Substitutions in a minibinder against MraZ

Target, the transcriptional regulator MraZ from Bacillota: MFIGEYQHAIDSKNRIIIPSKFREELGDAFILTKGLDGCLYAYTMEEWKLLESKLKKLPLTNRNARAFVRFFFSGANEVTVDKQGRSLVPQNLLEYASINKEIVSIGVSTRIEIWSKEKWKEYNESDIDMDGIAEQMSELLI

Starting binder, 73 residues: GMSIREMSPEDRRAFIRVFIFLAKEFGYYGRDGRLLRLLAEAKAVTTTDDDERILRVALDVDRFFARLLRRRR

A model of the two together, with the target as the first chain:
């Protein structure tokens, strides 16, 4: 389970130091892909395999749904964690997330989200109705 | 692929369930209140026999996927 918010940075070789609180659970390799809000999602290999198996069972008869799943998988990269706890972020993912230097990583239970600090600030400063979101989320029980 | 209008009502429900699954797995944190409202409507409609409402929601979901694909560009 990933929780918390951590401010850090990408270095000049496009590497990030994985927050120590995430490192043990994330393991020596993980999947990094495009997130819905212009951020990156990081999944453990175990969570990724579970997600992949669920996606294979979906009845993807609609062209746009298939294209989205293809987009999500084509953006996914296996990334290793070196002995110093650093991971190389693929250039296409940096461009997608608009990451230049400063980043924020957040734990969202089964995944980590990685944001440019600027985009995270914009996200938090937008007119987000948190009371309305909380109410709608309580109605999303399966 | 099959267009939304060519689908049976049950196939439209299945398509809407794909959207619900993906929204749950990939996040509810969009700044677009339309996503959250669409998700709530999608959950509500999949348990009904209201074929017109199911069609309307399925068309909106299809538009949502198309919009996400444009973000790659």
């Amino acid at each position: 389970m990933f929780i918390g918010e951590y401010q850090h940075a990408i270095d000049s070789k496009n590497r990030i130091i994985i927050p120590s609180k995430f490192r043990e659970e994330l393991g020596d390799a993980f999947i990094l892909t495009k997130g819905l809000d212009g951020c990156l999602y990081a999944y453990t290999m175990e969570e990724w395999k579970l997600l992949e198996s669920k996606l294979k069972k979906l009845p993807l008869t609609n062209r746009n749904a298939r294209a989205f799943v293809r987009f999500f998988f084509s953006g996914a990269n296996e990334v290793t964690v070196d002995k110093q706890g650093r991971s190389l972020v693929p250039q296409n993912l940096l461009e997608y997330a608009s990451i230049n230097k400063e980043i924020v990583s957040i734990g969202v239970s089964t995944r980590i989200e990685i944001w440019s600090k600027e985009k995270w600030k914009e996200y938090n400063e937008s007119d987000i109705d948190m009371d309305g979101i909380a109410e709608q989320m309580s109605e999303l029980l399966i | 692929g099959m267009s939304i209008r060519e689908m049976s009502p049950e196939d439209r429900r299945a398509f809407i369930r794909v959207f619900i699954f993906l929204a749950k797995e990939f996040g509810y944190y969009g700044r677009d209140g339309r996503l959250l409202r669409l998700l709530a409507e999608a959950k509500a409609v999949t348990t009904t026999d209201d074929d017109e409402r199911i069609l309307r929601v399925a068309l909106d979901v299809d538009r949502f996927f198309a919009r996400l694909l444009r973000r790659r560009r």

Nothing here is measured; all structures and outcomes are computed predictions. Each design is compared with the parent, the best sequence up to that point. Residues belong to the binder unless marked as the target's.

The site is a mostly helical, hydrophobic surface with polar edges. From binder helix 1, F21 lies against target K54, L55 and L58, L22 against target F68, and F26 against target L36, F68 and F72, while E25 forms a salt bridge with target K54. Helix 2 brings L36 to target I133, and L39 and K43 to target L140. Helix 3 gathers F65, L68 and L69 around target F68, and its D62 hydrogen-bonds to target N62 and N64.

Design 1 carries L22V, Y29R and F65L, and the model predicts impaired binding. In the parent, L22 and F65 both rest on target F68, while the loop residue Y29 has no stable contact. The variant cannot be placed reliably, so its contacts are unknown. Smaller side chains around target F68 may loosen the packing, but the new charge at 29 could also contribute.

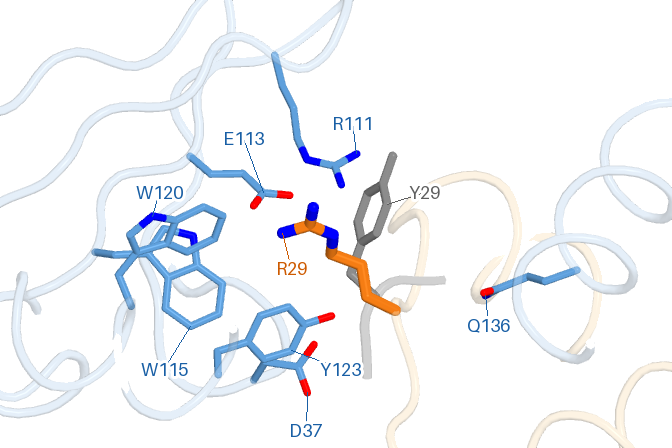
Y29R, with the old side chain in gray, the new one in orange, and target residues including D37, R111 and Y123 in blue. Throughout, dashed lines are the polar contacts of just the one model drawn; the text follows the consensus of the predictions, so the two can differ.

Design 2, E25D with Y29Q, probably lowers affinity, according to the model. E25 lies along target L51 and pairs with target K54. Aspartate keeps the charge but is a methylene shorter, and may not reach as well. No dependable complex emerges in which to check this.

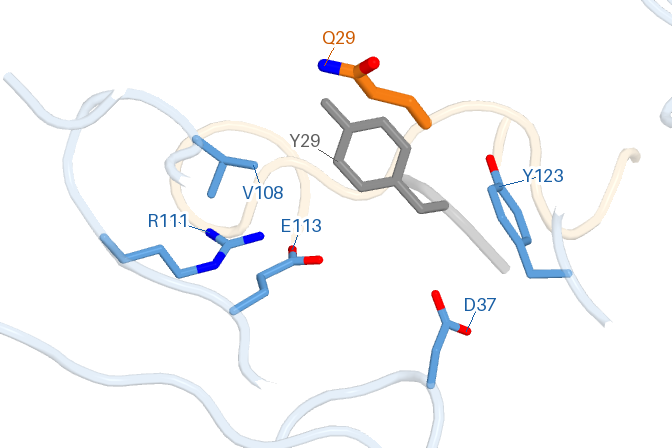
Y29Q, with target D37, V108, R111, E113 and Y123.

Design 3, Y29Q with F65E, has lower predicted affinity than the parent. F65 covers target N64, A65 and F68, where a carboxylate would probably be costly to bury. The binder's position is again uncertain. Every design so far also replaces Y29, so loss of that tyrosine remains a possible common cause.

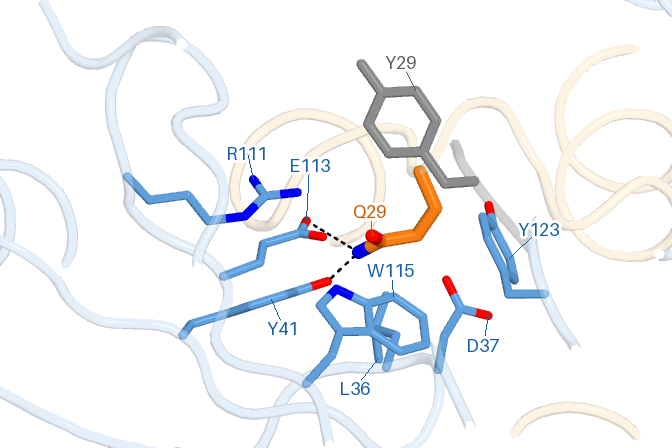
Y29Q, with target residues including L36, D37, Y41 and R111.

Design 4 combines R31E, K43F and R72K, which are predicted to weaken the association relative to the parent. R31 lies against target Y123 and S126, K43 hydrogen-bonds to the backbone of target L140, and R72 leans on target F71. Phenylalanine cannot make the lysine's hydrogen bond, and glutamate reverses the charge at 31. Either could matter, but the modelled complex is too uncertain to say.

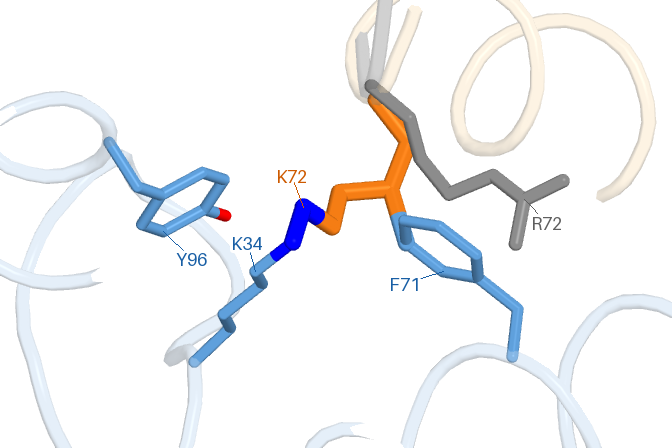
R72K, with target K34, F71 and Y96.

For design 5, carrying E25D and F26Y, the computed association is disfavored relative to the parent. F26 sits among target L36, F68 and F72, a nonpolar setting where an added hydroxyl may lack room or a partner. There is no trustworthy structure of the variant, and E25D, shared with design 2, could account for the loss instead.

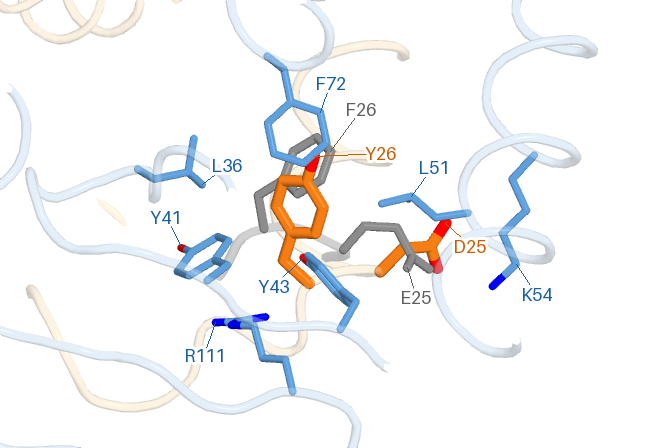
F26Y and E25D, with target residues including L36, L51, K54 and F72.

Design 6 carries L68Y and R71S, and the model predicts essentially unaltered binding. Y68 keeps the leucine's contact with target F68 and also reaches target L36. S71 gives up the arginine's glancing contact with target L36 and D37. Position 68 appears to have room for a ring, but the starting binder remains the parent.

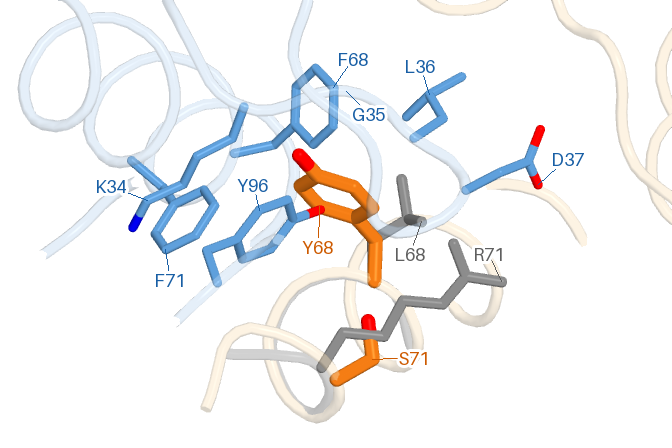
L68Y and R71S, with target residues including L36, D37 and F68.

Design 7, E6D with F15N, probably boosts affinity, according to the model. On helix 1, F15 rests against target N62 and A65, whereas N15 hydrogen-bonds to target N62 and N64. Nearby, V18 trades target L60 for A65, and M7 and D62 lose their contacts with target N62. An amide plausibly suits this asparagine-rich edge better than a phenyl ring does. Residue 6 has no stable contact before or after, though its effect is not separated. Both substitutions are carried forward.

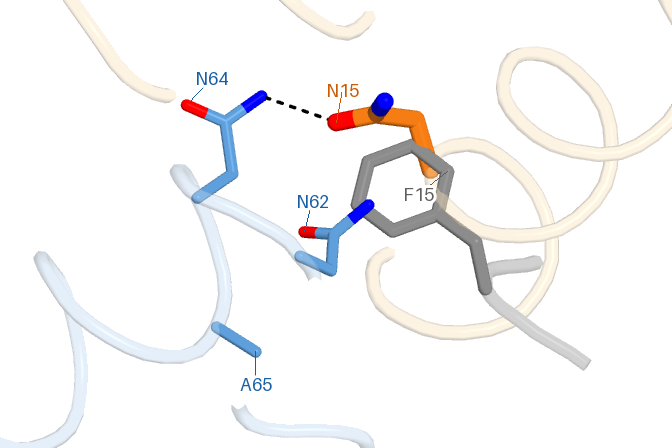
F15N, with target N62, N64 and A65.

Design 8, F19M with D32N, has lower predicted affinity than its parent, design 7. M19 on helix 1 gains a contact with target A65, while loop residue 32 stays unengaged. The binder shifts: L22 also meets target A65 and F26 gains a backbone hydrogen bond with target Y41, but V18 leaves target A65, F26 leaves target L36, and N15 loses its hydrogen bond to target N64. The new contacts seem not to repay those displaced.

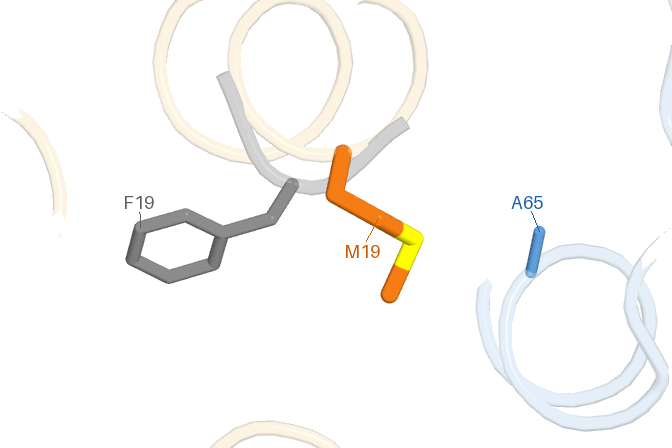
F19M, with target A65.

Design 9 introduces R31K and L36I, which leave the predicted association about level with the parent. K31 lies on target Y123 as the arginine does and adds a hydrogen bond to its backbone. On helix 2, I36 keeps target Q136 but loses target I133. The gain and loss may cancel, or both may be minor. Neither substitution is kept.

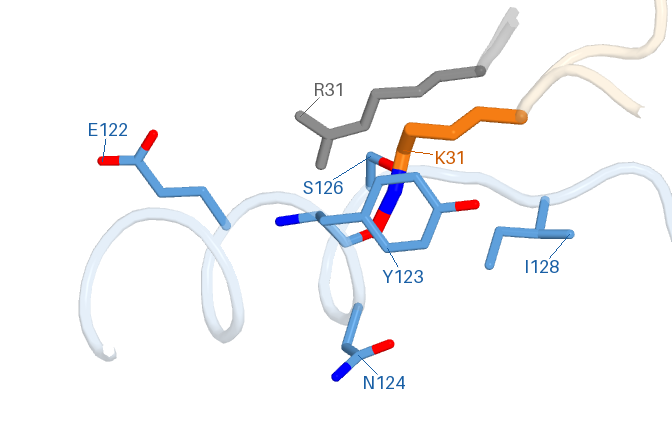
R31K, with target residues including E122, Y123 and S126.

For design 10, carrying R31N and L69V, the modelled association is less favorable than the parent's. Both side chains shrink, yet N31 still touches target Y123 and V69 still touches target A67. Contacts even appear elsewhere, including K24 with target L140 and Y29 with target Q136. The contacts do not explain this result.

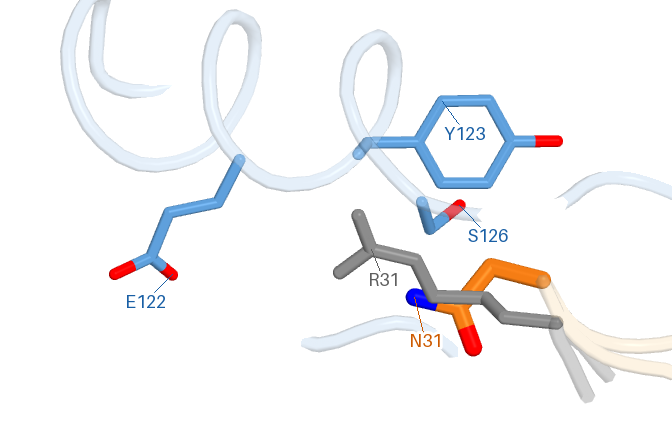
R31N, with target E122, Y123 and S126.

Design 11 carries F21W and Y28M, and the prediction is impaired binding. W21 keeps target K54 and L58 and reaches target L55, which F21 does not contact in this parent. In the loop, Y28 lies against target L36 and D37 and hydrogen-bonds to the latter; M28 retains only target L36. N15 also loses its bond to target N64, and V18 leaves target A65. Lost polar contacts may outweigh the wider packing, or the bulky indole may itself displace helix 1.

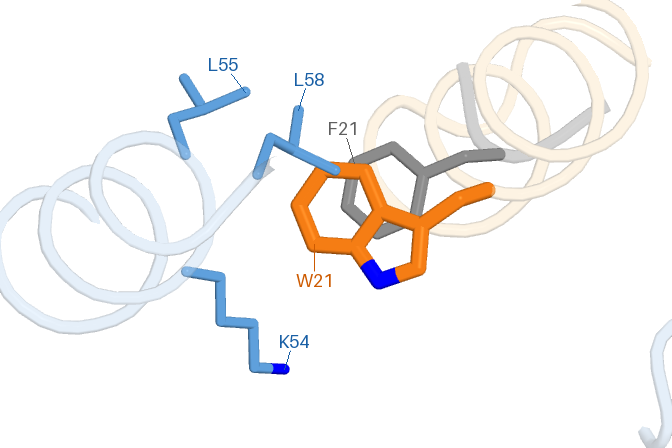
F21W, with target K54, L55 and L58.

Design 12, R31P with D32N, probably raises affinity in the model. P31 preserves the contact with target Y123, and N32 now brushes target S126, D127, I128 and I133. The binder shifts, bringing L36 onto target M137 and R37 onto target Q136. Proline may restrain the loop in a shape that seats helix 2 better, and a neutral residue 32 may sit more easily beside target D127. D32N also occurs in design 8, so it does not ensure a gain. Design 12 becomes the parent.

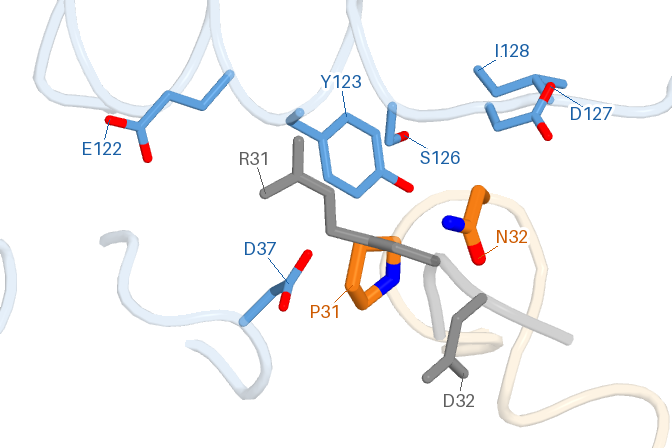
R31P and D32N, with target residues including Y123, S126, D127 and I128.

Design 13, Y28V with N32L, has lower computed affinity than the parent. V28 loses the tyrosine's packing against target L36 and D37, along with its hydrogen bond, and L32 loses the asparagine's light contacts. The binder moves, and D62 picks up a hydrogen bond to target N64. Together with design 11, this suggests that the reach and hydroxyl of Y28 are useful, although neither design changes it alone.

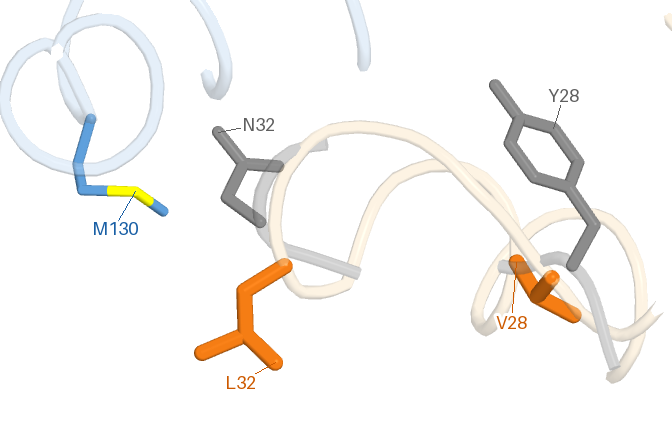
N32L and Y28V, with target M130 and the old binder overlaid on the new pose.

Design 14 introduces G30Y and N32D, which weaken the predicted association relative to the parent. G30 grazes target D37 and Y123, whereas Y30 finds no stable partner. Restoring aspartate at 32 puts a negative charge close to target D37. Repulsion is a reasonable explanation, and the loop may also need the backbone freedom of glycine.

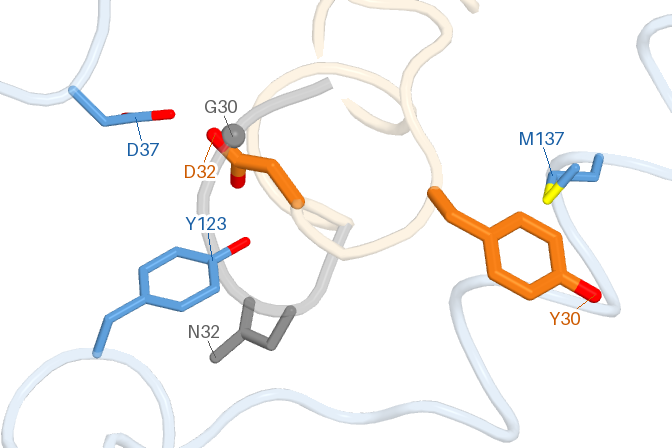
N32D and G30Y, with target D37, Y123 and M137 and the old binder overlaid on the new pose.

For design 15, carrying L39Y and L69I, the computed association is on par with the parent. Y39 rests on target L140 just as leucine does. I69 keeps target A67 but loses target F71, and D62 gains a hydrogen bond to target N64. Both helical positions seem to tolerate these largely nonpolar replacements. Design 12 remains the parent.

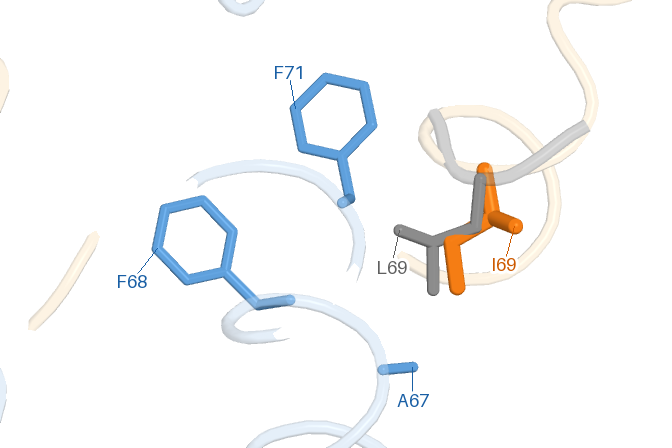
L69I, with target A67, F68 and F71.

Design 16 carries I4L, F19M and L55A, and the model predicts greatly improved binding. These positions, in the N-terminal loop, helix 1 and helix 3, make no stable target contact before or after. The binder nevertheless shifts. D6 forms a salt bridge with target R63 and D11 gains a backbone hydrogen bond with target N62, while V18, L22 and F26 lose contact with target N62, L58 and L55, respectively. The effect looks indirect, perhaps a repacking of the binder that presents its acidic N-terminal region to the target. No substitution can be credited alone, and F19M accompanies a loss in design 8. All three pass into the new parent.

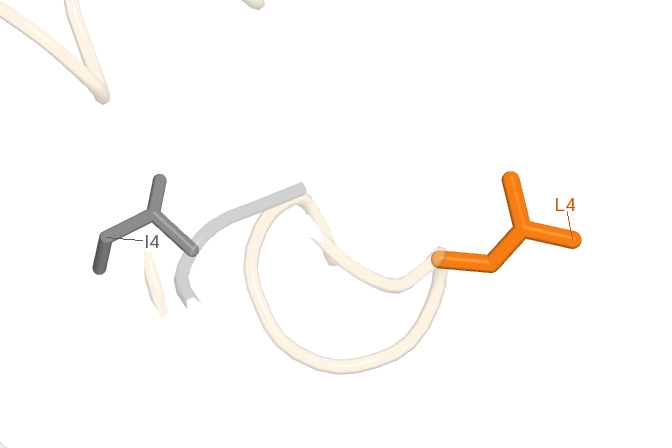
I4L, with the old binder overlaid on the new pose and no target residue near enough to draw.

Design 17, G33S with R71L, probably lowers affinity sharply, according to the model. In the parent, G33 only skims target Q136, and R71 lies against target G38 and Y96, near the like charge of target K119. Leucine would remove that repulsion, yet the variant has no reliable placement. The loop may need glycine at 33, or leucine may suit position 71 poorly. Design 6 tolerates serine at 71, though in a different parent.

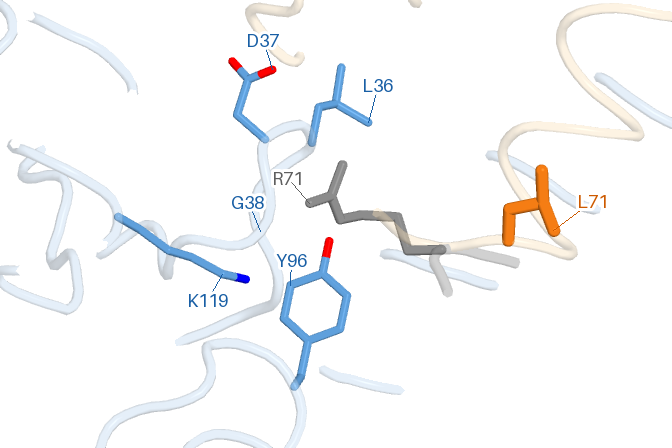
R71L, with target L36, D37, G38, Y96 and K119.

Design 18, with K24E, K43T and D62A, has far lower predicted affinity than the parent. K24 lies against target I142, K43 hydrogen-bonds to the backbone of target L140, and D62 pairs with target R63 while hydrogen-bonding to target N64. The variant's contacts cannot be read with confidence. Glutamate reverses a charge near the end of the target chain, threonine probably lacks the lysine's reach, and alanine has no carboxylate. Any of these could contribute.

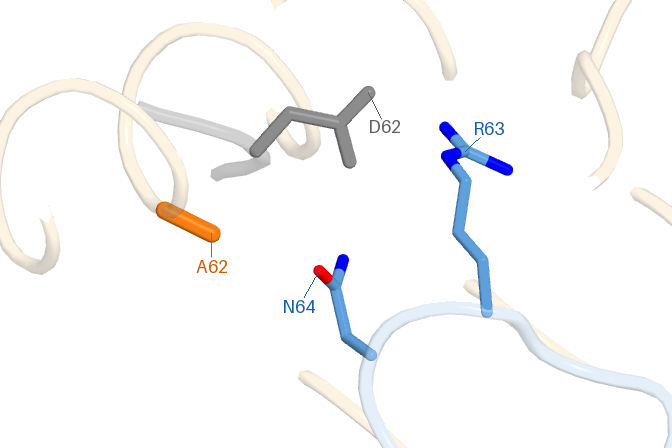
D62A, with target R63 and N64 and the variant overlaid on the earlier design's pose.

Design 19 combines K24M, D62Y and L69V, which are predicted to weaken the association greatly relative to the parent. No dependable complex is obtained. Methionine removes the charge beside target I142, tyrosine cannot replace the salt bridge to target R63, and valine may be too short to span target A67, F68 and F71 as L69 does. Replacement of D62 is shared with design 18 and L69V with design 10, so both are suspects.

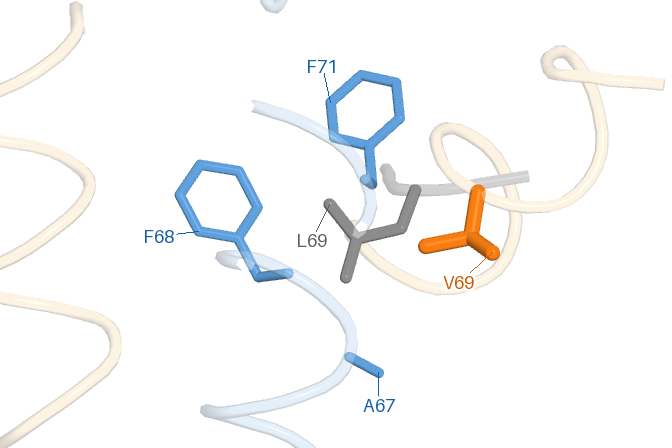
L69V, with target A67, F68 and F71.

The best design overall is design 16, which is predicted to bind far better than the start. It carries I4L, E6D, F15N, F19M, R31P, D32N and L55A.

Its sequence: GMSLRDMSPEDRRANIRVMIFLAKEFGYYGPNGRLLRLLAEAKAVTTTDDDERIARVALDVDRFFARLLRRRR

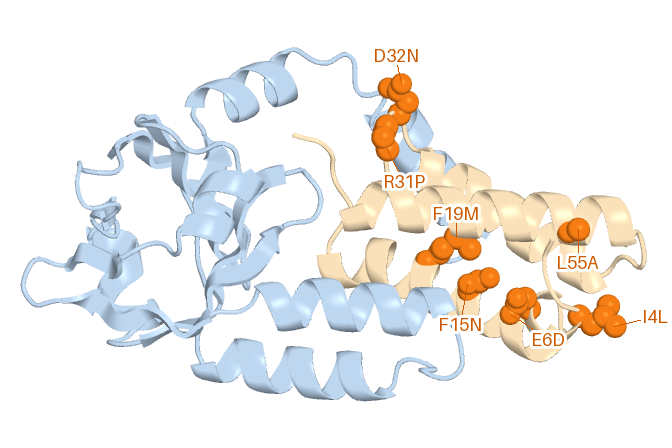
The whole final complex, with the target in pale blue, the binder in pale orange, and side chains that differ from the start as orange spheres.

The predictions favor a hydrophobic center built around target F68. F21, L22, F26 and L69 all meet that residue, with F21 extending to target L55 and L58, and F26 to target L36, Y41, L51 and F72. F65 and L68 lie alongside, on target N64 and L36. A second nonpolar patch, target I133, M137 and L140, is covered by Y29, L36 and L39. Large nonpolar or aromatic side chains suit these positions, and tyrosine appears acceptable at 39 and 68.

At the edges, the predictions favor matched polar groups: acidic residues at 6, 11 and 62 around target R63, asparagine at 15 for target N62 and N64, glutamate at 25 for target K54, and lysine at 43 for the backbone of target L140. The loop after helix 1 does best with tyrosines at 28 and 29, glycines at 30 and 33, proline at 31 and asparagine at 32. Positions away from the interface also appear to count, since the largest predicted gain comes with L4, M19 and A55 together.

The predictions disfavor designs that shrink or add polarity to the side chains around target F68, shorten E25, replace K43 or D62, or place an acid at 32 near target D37. Because every design changes more than one residue, each of these preferences is an inference from combined substitutions.